# Mutating a helical minibinder against an IS110 family transposase

Target, an IS110 family transposase from Balneolaceae (possibly a single domain): MEGNYWVGIDVSQKQLDWEITTSGNQPAGAGLAANSPRGITRMLSGWTSRGIGLEQMIICFEHTGPYGLLLAAMLEQAGACYVMVSAAEVQHSLGIRRGKTDPIDAGRLAEYCWRFRDRLRPSRLPSGALLELRGWLLWRERLVKMRTG

Starting binder, 72 residues: QDLRLEKLGVMNQVVNIFADELKDNPELRKRLEEKLDKYLKEAETSDDPYVRKKGKEYYDQSIKDMEEYLNQ

The binder has three helices. Helix 1 runs from target P126 and A129, past P66, Y67 and L70, to R140 and R147. Helix 2 meets target E132, W136 and W139, while helix 3 reaches target Q13 and P66. All structures and binding outcomes here are computed predictions, and none has been measured.

## 1. N12G

Binder N12, in helix 1, only grazes target P66 and Y67. Here N12G is predicted to lower binding sharply. Glycine keeps no stable contact, and binder Q13 loses its packing on target P66. Glycine's flexibility may also loosen the helix.

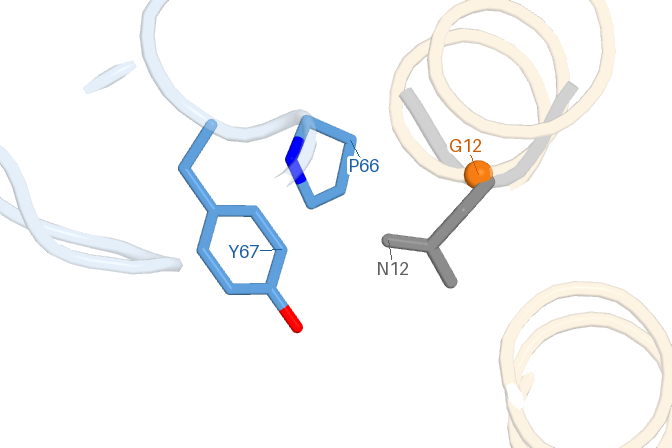
N12G near target P66 and Y67, with the old side chain gray, the new one orange and target residues blue. Here and below, any dashes link polar atoms that lie close in one sampled model; the text follows the consensus of the predictions, so the two can differ.

## 2. Q13T

Binder Q13, in helix 1, rests against target P66 and Y67. Should the binder carry Q13T, its predicted affinity holds about steady. Threonine hydrogen-bonds to the backbone of target P66 and packs against L70 and L133, apparently an even trade. The working design keeps glutamine.

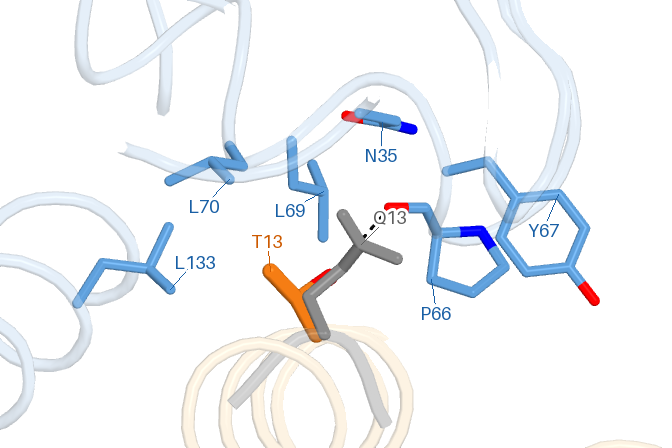
Q13T with target P66, Y67, L70 and L133.

## 3. I17D/N25T

Binder I17, in helix 1, contacts target P37, L70, L137 and R140, with a backbone hydrogen bond to R140. Binder N25, in a loop, brushes target L143. Against the working design, I17D/N25T is predicted to make a much poorer binder. No reliable pose emerges. Placing a carboxylate among nonpolar side chains is a plausible cause, although the mutations are not separated.

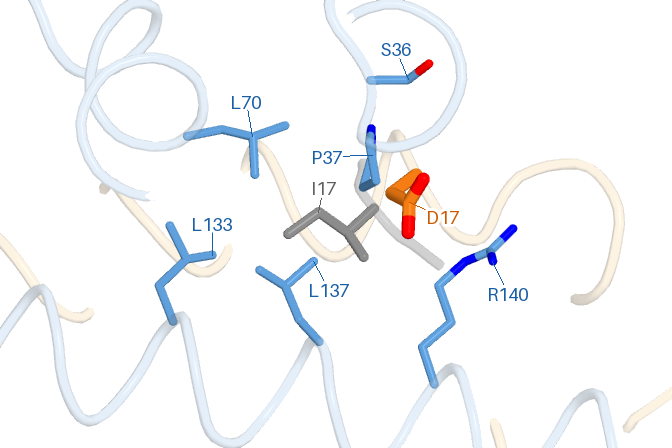
I17D with target P37, L70, L137 and R140.

## 4. M11N/L32R

Binder M11 (helix 1) and L32 (helix 2) both lie against target W136. Here M11N/L32R greatly lowers modeled binding. The binder cannot be placed with confidence. Both replacements are polar and probably cover the indole ring poorly, but either could be responsible.

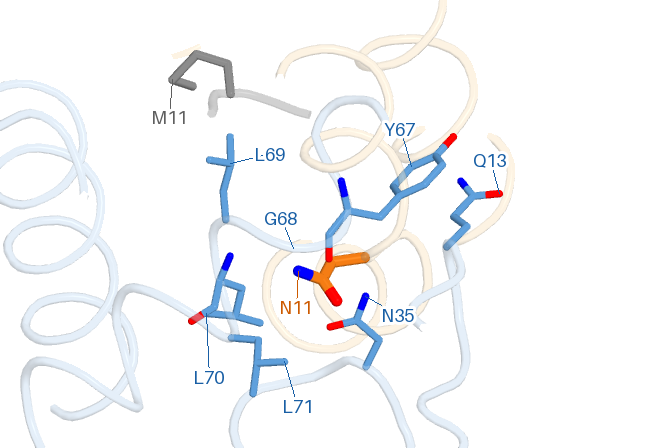
M11N, overlaid on the earlier pose, with target Y67, L69 and L70.

## 5. K35D

Binder K35, in helix 2, forms a salt bridge with target E132 and leans on W136. With K35D, affinity is expected to fall. Aspartate puts a negative charge beside target E132, so repulsion likely replaces attraction.

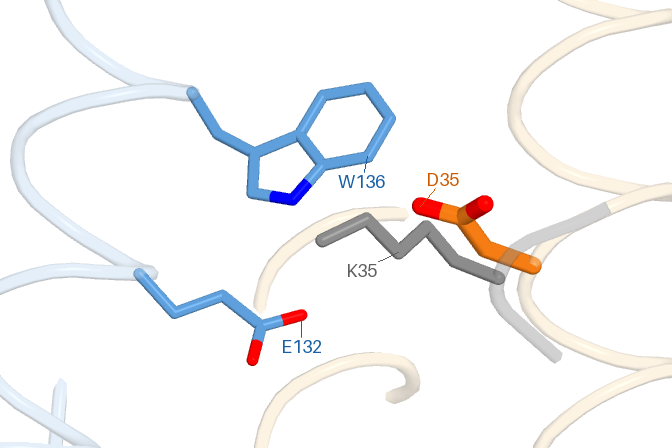
K35D with target E132 and W136.

## 6. N12L

Binder N12 sits at the fringe of target P66 and Y67. Against the working design, N12L is predicted to make a better binder. Leucine packs on both rings, and this nonpolar contact seems to outweigh the loss of binder D20's backbone hydrogen bond to target R147. N12L joins the working design.

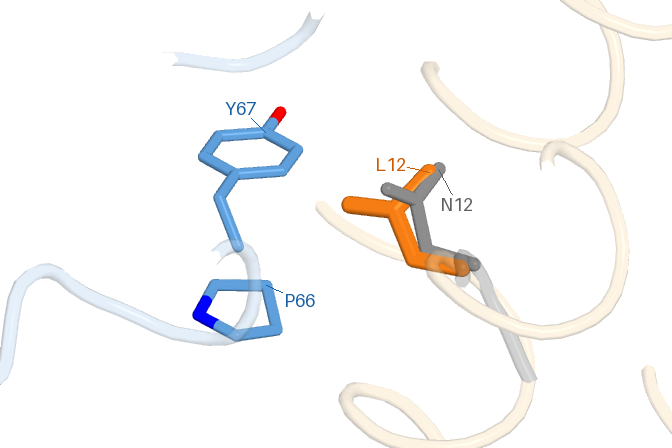
N12L with target P66 and Y67.

## 7. Y39M

Binder Y39, in helix 2, lies against target E132 and hydrogen-bonds to it. Here Y39M lowers predicted binding substantially. Methionine scarcely reaches the glutamate and has no hydroxyl to offer it, which suggests that this carboxylate needs its polar partner.

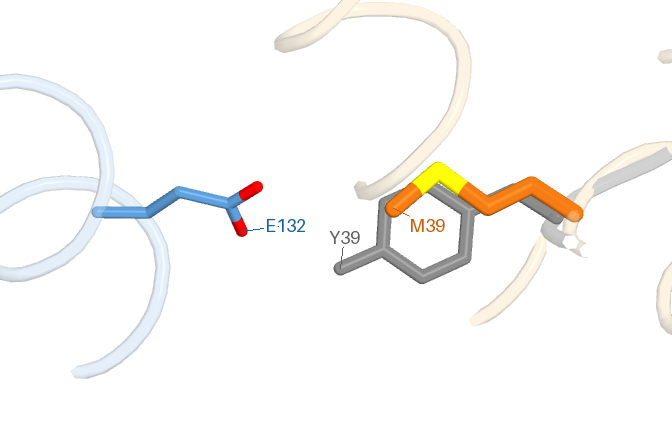
Y39M with target E132.

## 8. Q13R

In the working design, binder Q13 contacts target Y67 and L70 and hydrogen-bonds to the L70 backbone. Should the binder carry Q13R, its computed affinity falls steeply. Modeling finds no dependable pose. Since threonine is tolerated, this spot may accept neutral polar groups but exclude a long, charged one.

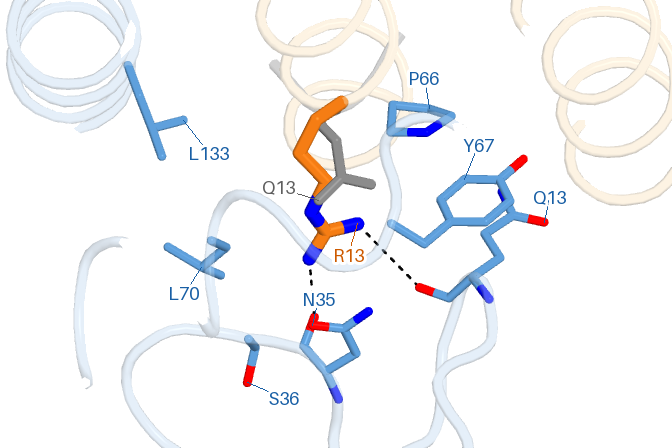
Binder Q13R with target P66, Y67, L70 and L133.

## 9. L12Y

Binder L12 covers target P66 and Y67. Against the working design, L12Y is predicted to make a poorer binder. Tyrosine retains both contacts and adds a hydrogen bond to target Q13, so the contacts do not explain the decline. A medium-sized aliphatic group may simply fit best.

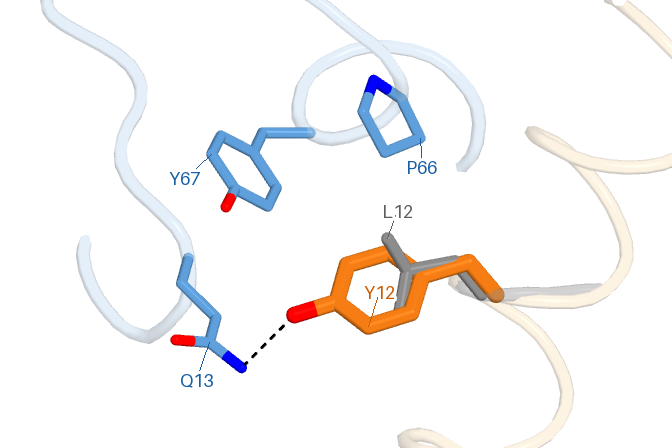
L12Y with target Q13, P66 and Y67.

## 10. E21D/R31G

Binder E21, in helix 1, packs and forms a salt bridge with target R140, while binder R31, in helix 2, lies on target W139. Here E21D/R31G weakens modeled binding. Aspartate pairs with both target R140 and R147, but glycine leaves W139, and binder I17 no longer packs on R140. Lost packing or a less stable helix could explain the result, and neither mutation is tested alone.

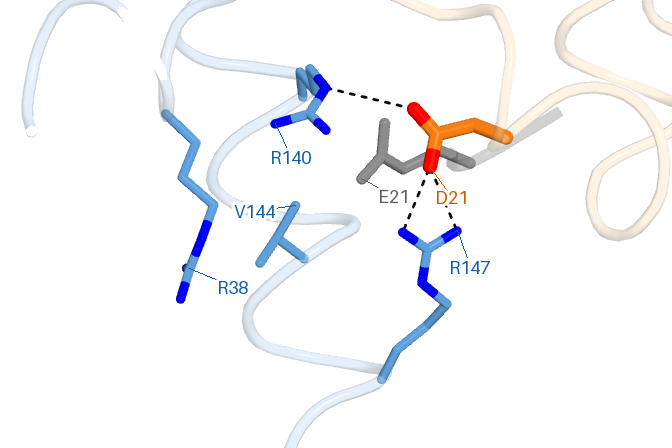
E21D with target R140 and R147.

## 11. F18K

Binder F18, in helix 1, nestles among target W136, R140 and L143. With F18K, affinity is expected to fall sharply. No convincing pose is found. Lysine removes an aromatic ring and would bring positive charge near target R140, both probably unfavorable.

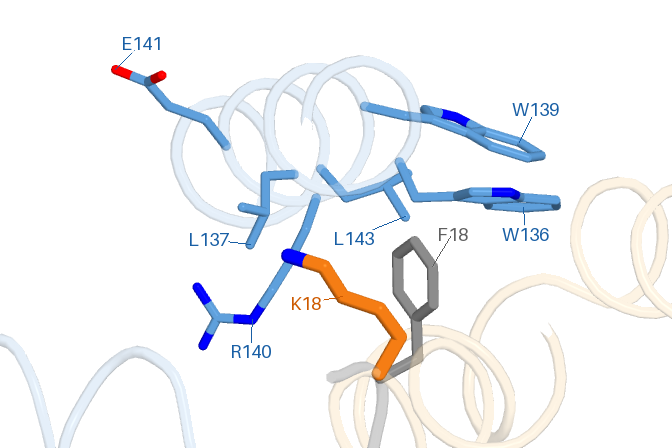
F18K, overlaid on the earlier pose, with target W136, R140 and L143.

## 12. E6Y

Binder E6, early in helix 1, touches target P126. Against the working design, E6Y is predicted to make a better binder. Tyrosine spans target L69, P126 and A129, and binder L3 gains contact with P126. The ring likely suits this nonpolar patch better than a carboxylate does. E6Y is carried forward.

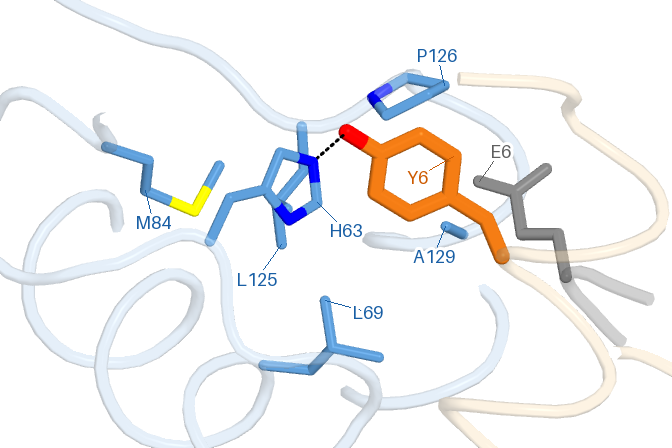
E6Y with target L69, P126 and A129.

## 13. L3V/F18W

In helix 1, binder L3 touches target P126, and binder F18 contacts target W136, R140 and L143. Here L3V/F18W lowers predicted binding. Valine keeps its contact, tryptophan additionally reaches target W139, and binder Y6 and K7 gain target L125 and G128, respectively. However, binder I17 loses its packing on target R140, and binder E21 its salt bridge to target R147. The larger ring may displace its neighbors, though L3V could also contribute.

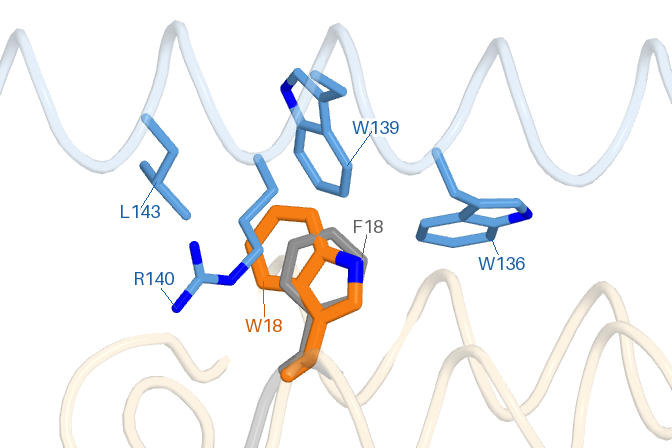
F18W with target W136, W139, R140 and L143.

## 14. I17L

Binder I17 sits against target P37, L70, L137 and R140. Should the binder carry I17L, its predicted affinity stays about level. Leucine keeps the backbone hydrogen bond to target R140 but packs only on L70, and binder E21 loses its salt bridge to R140. Binder Q13 shifts from target P66 to L70, and binder N16 meets target Q13, perhaps compensating. The working design retains isoleucine.

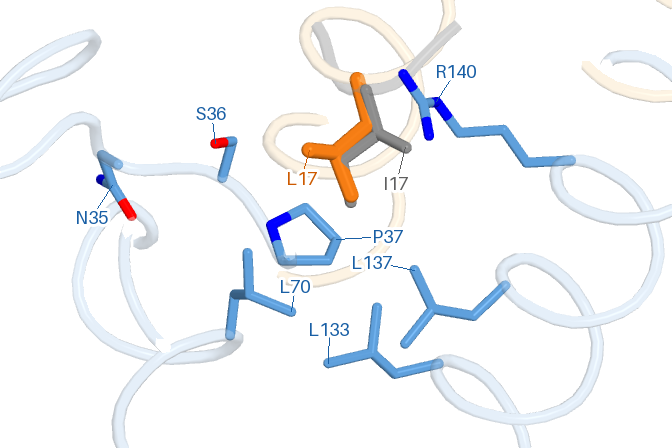
I17L with target P37, L70, L137 and R140.

## 15. K7L/L32I

Binder K7, in helix 1, has no persistent target contact, and binder L32, in helix 2, rests on target W136. Against the working design, K7L/L32I is predicted to make a better binder. L7 and binder K35 now pack on target E132 and I32 stays on W136, although binder Q13 loses its hydrogen bond to the target L70 backbone. Closer packing around the glutamate's carbon chain may help, but the credit cannot be divided. Both mutations are kept.

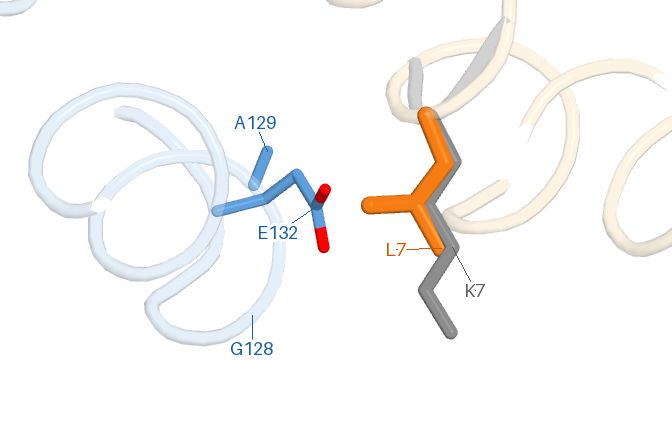
K7L with target G128, A129 and E132.

## 16. I17A/Y69R

Binder I17 contacts target P37, L70 and R140, while binder Y69, in helix 3, skims target Q13 and K14. Here I17A/Y69R reduces computed binding. Alanine hardly reaches target P37 and L70, arginine makes no lasting contact, and binder F18 loses target L143. Binder Q13 leaves target P66 and gains backbone hydrogen bonds to L69 and L70. An underfilled space at position 17 is a likely cause, though Y69R may share responsibility.

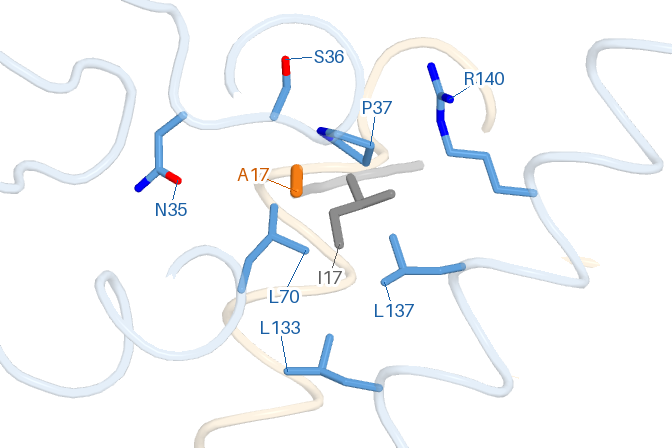
I17A with target N35, S36, P37 and L70.

## The resulting design

The best design carries E6Y/K7L/N12L/L32I. It is predicted to bind far better than the starting binder, and its interface is modeled with confidence.

Final sequence: QDLRLYLLGVMLQVVNIFADELKDNPELRKRIEEKLDKYLKEAETSDDPYVRKKGKEYYDQSIKDMEEYLNQ

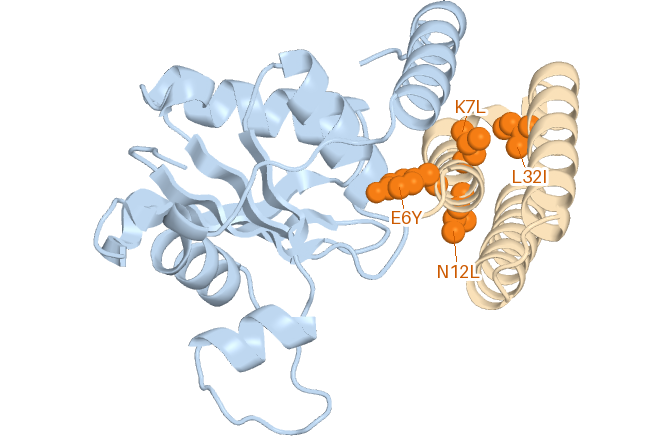
The final complex, with the target pale blue, the binder pale orange and the changed side chains as orange spheres.

## What the target wants from a binder

The predictions favor a largely nonpolar face on helix 1: tyrosine at binder position 6 against target L69, P126 and A129, leucine at 12 over target P66 and Y67, and isoleucine or leucine at 17 beside target L70. Binder F18 sits by target W136, which M11, V14 and I32 also cover. Leucine at 7 is favored together with isoleucine at 32.

The models also favor specific polar partners: binder K35 and Y39 for target E132, and an acidic residue at 21 for target R140 and R147. Binder position 13 accepts glutamine or threonine.

The predictions argue against glycine or tyrosine at 12, arginine at 13, lysine at 18, aspartate at 35 and methionine at 39. Evidence from paired mutations also cautions, less firmly, against polar residues at 11 and 32, aspartate or alanine at 17, tryptophan at 18 and glycine at 31.